Mutations in a minibinder against a bacterial two-component response regulator

The binder covers a largely hydrophobic surface of a bacterial two-component system response regulator, formed by its N-terminal segment, several loops and strands, and a helix near the C-terminus, with charged residues around the rim. The binder has 92 residues and docks mainly through the first of its three helices.

Target sequence: MGPFVESILLVEDDHNDEQLLRRAFNKAGIAMPVKTVRNGDEAVAYLEGESPYNNRAEHPYPGIVILDLKLPRRSGFEVLEWIRTRTNDTKLLPVVVLSSSSVAKDVNRAYSLGANSYLSKPYRSAEFMELAQKFRDYWLQINEDPFISPNVSA

Starting binder sequence: MSAAEEEAERERERNRRANENEFFVQMLIFRLRRFLRRAREASASGASAAERAAMSAILQRILRALAEVLPFASPEQLEEVAEILREIEALQ

Computed backbone of the complex, before any changes:
Amino acid sequence: MGPFVESILLVEDDHNDEQLLRRAFNKAGIAMPVKTVRNGDEAVAYLEGESPYNNRAEHPYPGIVILDLKLPRRSGFEVLEWIRTRTNDTKLLPVVVLSSSSVAKDVNRAYSLGANSYLSKPYRSAEFMELAQKFRDYWLQINEDPFISPNVSA
Amino acid sequence: MSAAEEEAERERERNRRANENEFFVQMLIFRLRRFLRRAREASASGASAAERAAMSAILQRILRALAEVLPFASPEQLEEVAEILREIEALQ
Repeated sequence: MGPFVESILLVEDDHNDEQLLRRAFNKAGIAMPVKTVRNGDEAVAYLEGESPYNNRAEHPYPGIVILDLKLPRRSGFEVLEWIRTRTNDTKLLPVVVLSSSSVAKDVNRAYSLGANSYLSKPYRSAEFMELAQKFRDYWLQINEDPFISPNVSA
Repeated sequence: MSAAEEEAERERERNRRANENEFFVQMLIFRLRRFLRRAREASASGASAAERAAMSAILQRILRALAEVLPFASPEQLEEVAEILREIEALQ
């Protein structure tokens, strides 16, 4: 695995929500590996490379984190704050926050803690597909052949 | 749809685009930091001409993409980009 292979770390405790997001990314033509952890403590262990995530060929360091706010153990807000208080490059990690509602208070809090983007569940919204397509275009410019036809959905 | 509703929708769309562009700036900043780490490792180990050429091509692609979204960067992001570029220049 080369040093420029990017992966997505999905922090999501709900299997159904994980599968919906994986389908949306596949539909948008995103080929990046998606690695899933189920709670905030696992997210921190994954990013630190602690056991069982110490093999980076199997658990590659992510280029982006998609982070559910409602997590067991360490909450999504706590994970976000943890990321932003690191003294290494992890503090710069792009973070997309997920919520099951667009409550302005949660969105504002996520951004004030350093979230870079916000997605509402369910993952059928035009905003999600547009973001996914832009991310795919960015990734292809840097890592792969850019001539891959996008999947388009209504 | 009333004119007020149309204007509110246009405002929401503008805000969504601004957030998305700032997000892509963050992605490029993170990629630059990872690139800098690799460049330091290559400098320390005596990278081959082929390795240096590949790294230069990657840097050019990142910089090209960054130029497209840099106008949307926050002041904090602009400062980070400037610092990263100074560090890359210092390696050469």

All structures and binding outcomes here are computational predictions, not measurements. Each design is built on the reference, the best binder so far, and compared with it. Mutations always refer to the binder.

Design 1. Predicted binding after F24Y, L28M, F30M and R34L is worse than that of the reference. In the reference, F24 lies against target K134, F135 and Y138, and F30 against target Y61, G63, D89 and L92 to P94. Altering both rings may loosen the interface, but the variant has no reliable pose to confirm this.

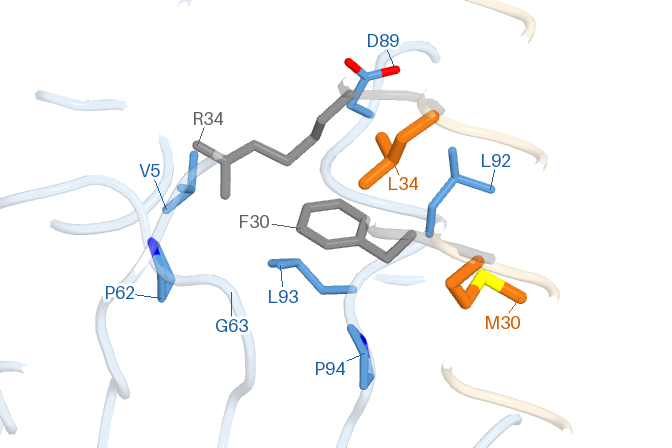
F30M and R34L near target P62, G63 and L92 to P94, with old side chains gray, new ones orange and target residues blue. Dashes in these pictures mark polar contacts in a single prediction; the description keeps to bonds found in a majority of the models.

Design 2. F24L, F30L, I58M and R61K likely weaken binding. The same two rings give way to leucine, which offers less flat surface for packing. The model again cannot place the binder with confidence.

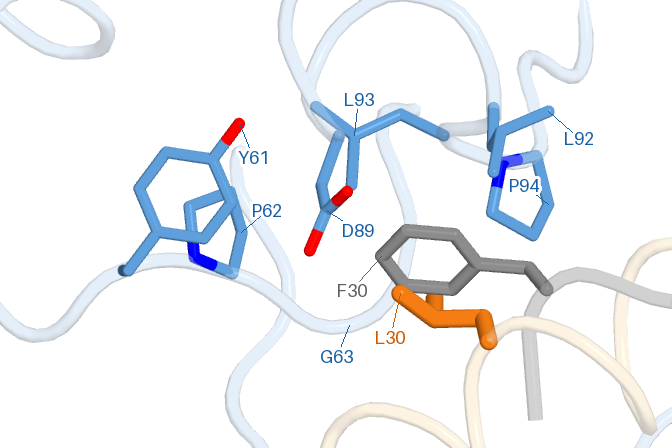
F30L beside target Y61, G63 and L92 to P94.

Design 3. In this model, M27I and R31A appear to leave the binder far better at binding. I27 retains the methionine's contacts with target P94, F135 and Y138 and adds I64. A31 rests on target Y138, giving up the arginine's salt bridge to E6, hydrogen bond to N143 and packing on I142. Compact nonpolar side chains plausibly seat helix 1 more snugly, though the two contributions cannot be separated. This design becomes the reference.

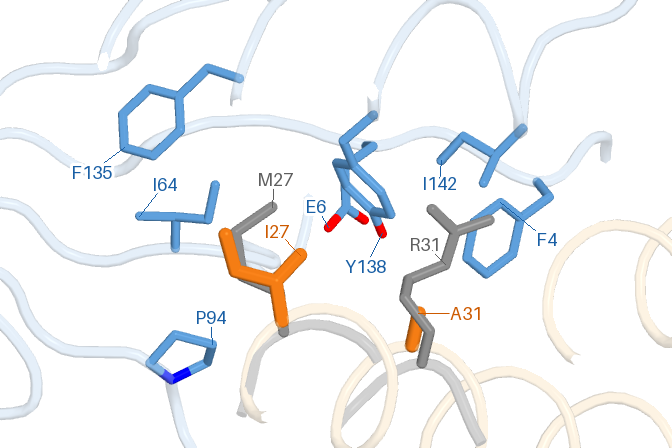
M27I and R31A among target E6, I64, P94, F135 and Y138.

Design 4. With F30W and R37Q, predicted binding falls below that of the reference. W30 keeps the phenylalanine's partners and hydrogen-bonds to the backbone of target P62, while Q37 drops a marginal contact with target D89. Binder I27 loses target I64 and Y138, suggesting that the larger ring disturbs neighboring packing.

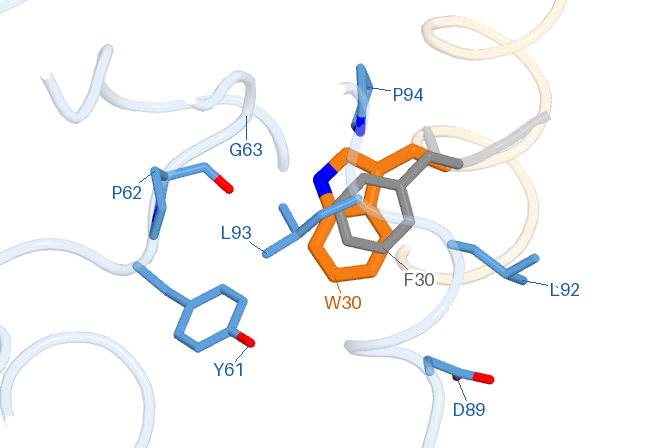
F30W against target Y61, P62 and L92 to P94.

Design 5. For R17E, E20V, F30L and R38S, much weaker binding is expected. Of the phenylalanine's broad patch on the target, L30 retains only G63. S38 abandons target M1, P3 and F4, and E17 brings a like charge near target E130. These costs apparently outweigh V20's new packing on target L131.

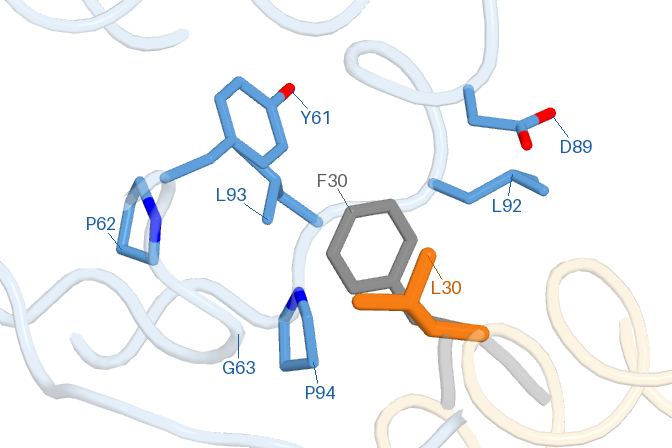
F30L near target G63, D89 and L92 to P94.

Design 6. F23L, F30H, A31K and A53D appear to make the modelled binder far worse, and its pose shifts. L23 loses target P94, L131 and F135, and the more polar H30 loses Y61, G63 and D89. K31 trades target Y138 for W139, I142 and a salt bridge to E6, and its length may displace the helix. D53 makes no lasting contact.

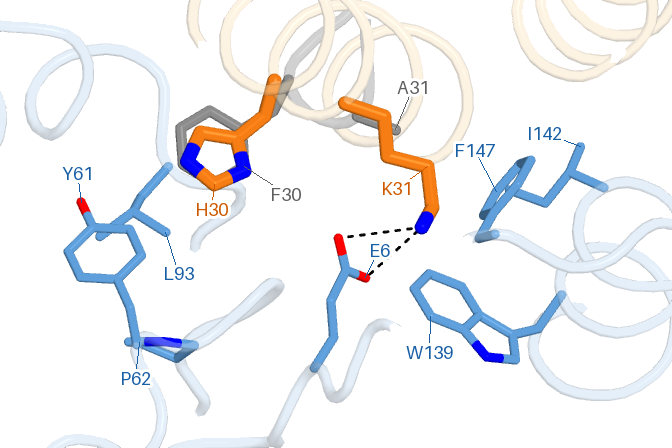
F30H and A31K near target E6, L93, W139 and I142.

Design 7. Computed binding after E20R, F24E, L28E and F35L is far worse than that of the reference. No dependable pose emerges. Binder F24 and L28 both lie on target Y138 in the reference, so glutamates there would probably bury charge against an aromatic ring.

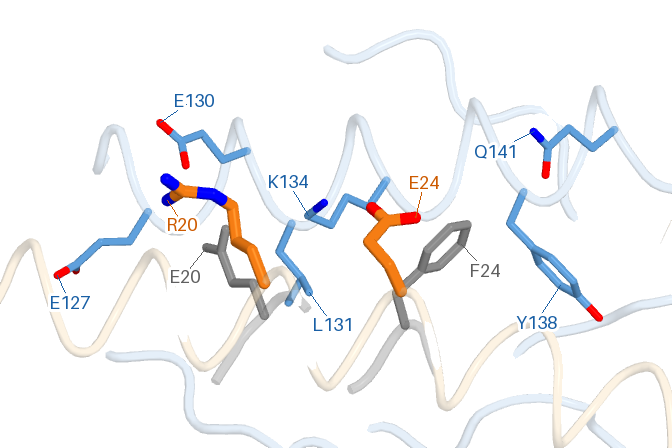
F24E and E20R, overlaid on the reference pose, near target E130, K134 and Y138.

Design 8. E20D, F23Y, I27V and R61K likely weaken binding sharply. Y23 adds a hydroxyl to a ring that contacts target V96, L131 and F135, and V27 shortens a central hydrophobic side chain. Either could spoil the fit, but the docking is too uncertain to tell.

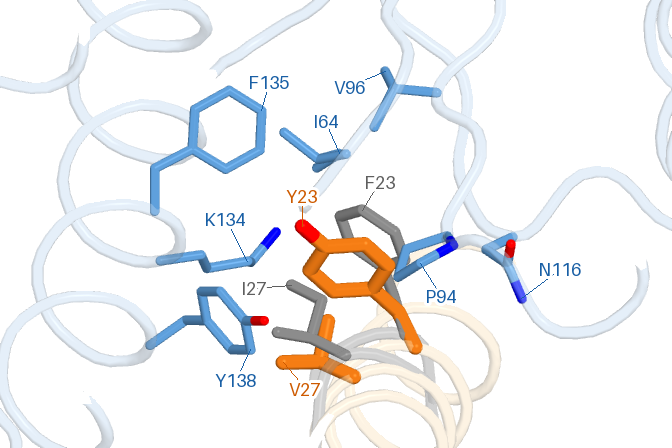
F23Y and I27V near target I64, P94, V96 and F135.

Design 9. In the model, F23W, L28F, R38V and R61M leave the binder far worse at binding, with no settled pose. Larger rings may crowd the hydrophobic center, and neither V38 nor M61 can supply the arginines' side-chain hydrogen bonds to the target backbone.

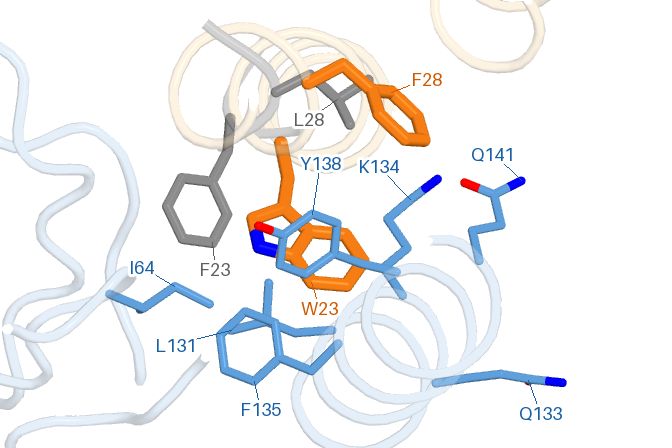
F23W and L28F, overlaid on the reference pose, near target L131, F135 and Y138.

Design 10. Predicted binding after R17V and A31V is poorer than that of the reference. Position 17 has no stable contact before or after. V31 touches target F4 instead of Y138, binder I27 also loses Y138, and binder R34 loses its salt bridge to target E6. Even valine may be too bulky at position 31.

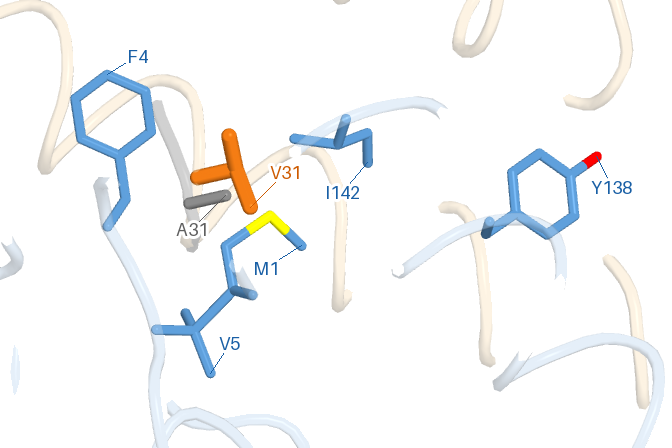
A31V near target F4, Y138 and I142.

Design 11. The forecast for A31W, R34W, M55F and R61N is much weaker binding, and the pose is unresolved. W31 puts a large ring where a methyl group sat, while W34 removes the charge that paired with target E6. Crowding is a plausible cause.

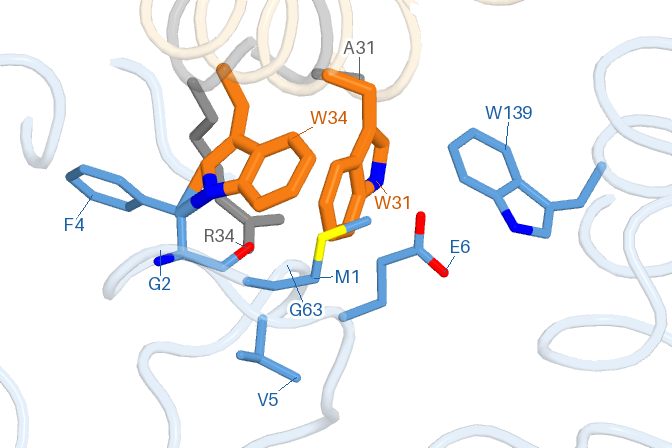
R34W and A31W near target F4, V5, E6 and W139.

Design 12. In this model, F30L, A31R, F35V and A90E appear to impair binding severely. The design restores the long arginine at 31 and shrinks the side chains facing target P94 and F4. Without a trustworthy pose, the loss cannot be assigned to any one of these.

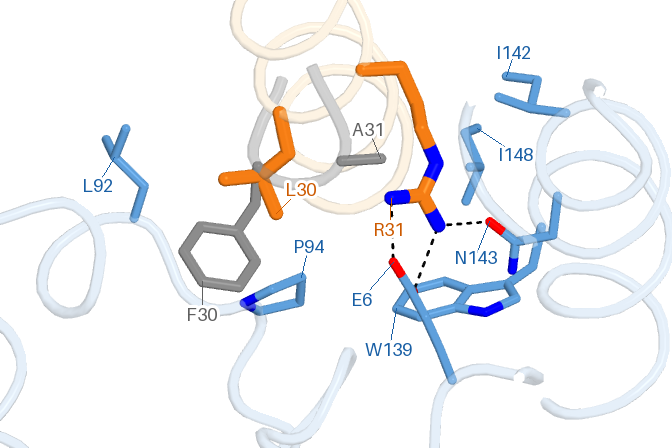
F30L and A31R near target E6, L92, P94 and I142.

Design 13. Binding after R16H, F23H, R33N and R61W is predicted to be far worse than that of the reference. H16 is unlikely to maintain the arginine's salt bridges to target E127 and E130, and H23 brings polarity to a hydrophobic patch. These remain inferences, as the binder finds no clear placement.

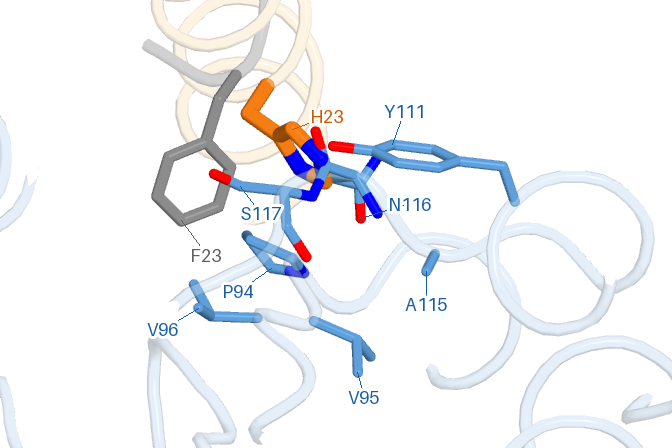
F23H, overlaid on the reference pose, near target P94, V96 and N116.

Design 14. F30Y and A31Q likely reduce binding. Y30 hydrogen-bonds to the backbone of target P62 but loses target Y61. Q31 moves from target Y138 to F4, and binder I27 loses Y138. As in design 4, the added hydrogen bond does not appear to offset disturbed packing.

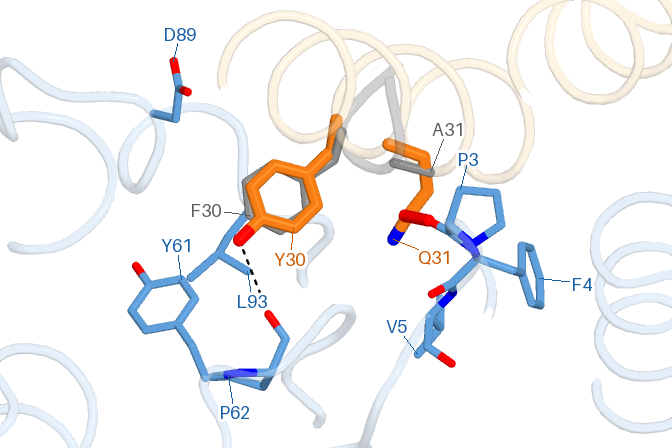
F30Y and A31Q near target F4, Y61 and P62.

Design 15. N19R, F23L, M55L and I58L appear to improve modelled binding. R19 packs against target Y111, which the asparagine only grazed. On helix 2, L58 reaches target F4 while L55 releases M1. L23 keeps only target V96 and N116, so the gain may come from the periphery. F23L also appears in design 6 and is evidently tolerable in this combination. This design becomes the reference.

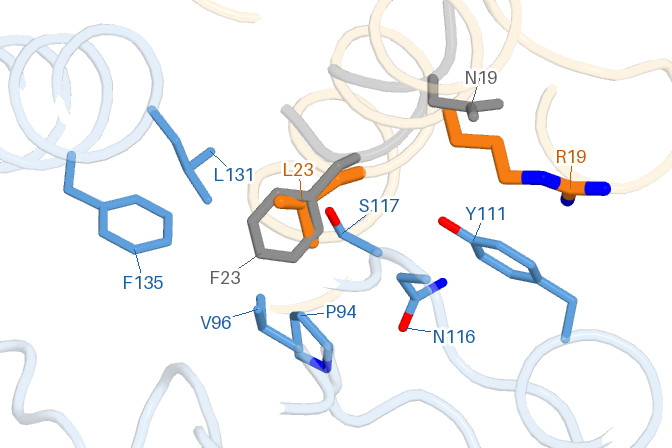
F23L and N19R near target V96, Y111 and N116.

Design 16. Predicted binding after A18R, E20Q, R33V and E80Q is better than that of the reference. Q20 gives up a salt bridge to target K134 but removes the like charge beside E130, and packs on both residues and L131. Binder N21 gains a hydrogen bond to K134. R18 makes no stable contact, V33 loses a salt bridge to target D89, and both V33 and Q80 draw back from target L92. Relief of repulsion is a plausible but unisolated explanation. All four mutations are retained.

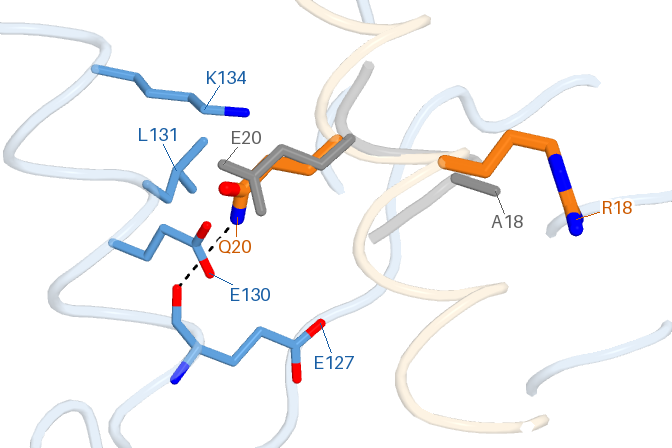
E20Q and A18R near target E127, E130, L131 and K134.

Design 16 is the best overall and combines the mutations of designs 3, 15 and 16. It is predicted to bind far better than the starting binder, with a confidently modelled interface.

Final binder sequence: MSAAEEEAERERERNRRRRQNELFVQILIFALVRFLRRAREASASGASAAERAALSALLQRILRALAEVLPFASPEQLEQVAEILREIEALQ

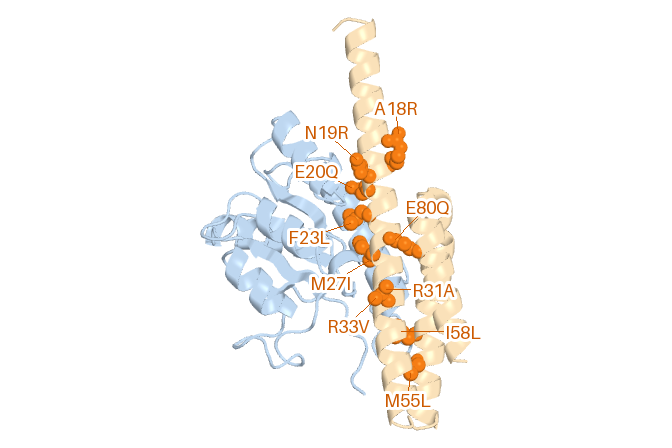
The final complex, with the target pale blue, the binder pale orange and side chains that differ from the start as orange spheres.

The predictions favor a hydrophobic face on binder helix 1: F24 and L28 against target Y138, I27 among I64, P94, F135 and Y138, and F30 across Y61, G63 and L92 to P94. Position 31 does best as alanine, and position 23 accepts leucine or phenylalanine. At the rim, they favor neutral Q20 between target E130 and K134, R19 on Y111, and R34 and R38 along the target's N-terminal segment, with L58 on its F4.

Designs that replace F30, enlarge A31, or put charged, polar or oversized side chains at 23, 24 or 28 are all predicted to bind more weakly. Because mutations are always tested in groups, these preferences are inferred, but they consistently favor preserving central packing over adding a hydrogen bond or salt bridge.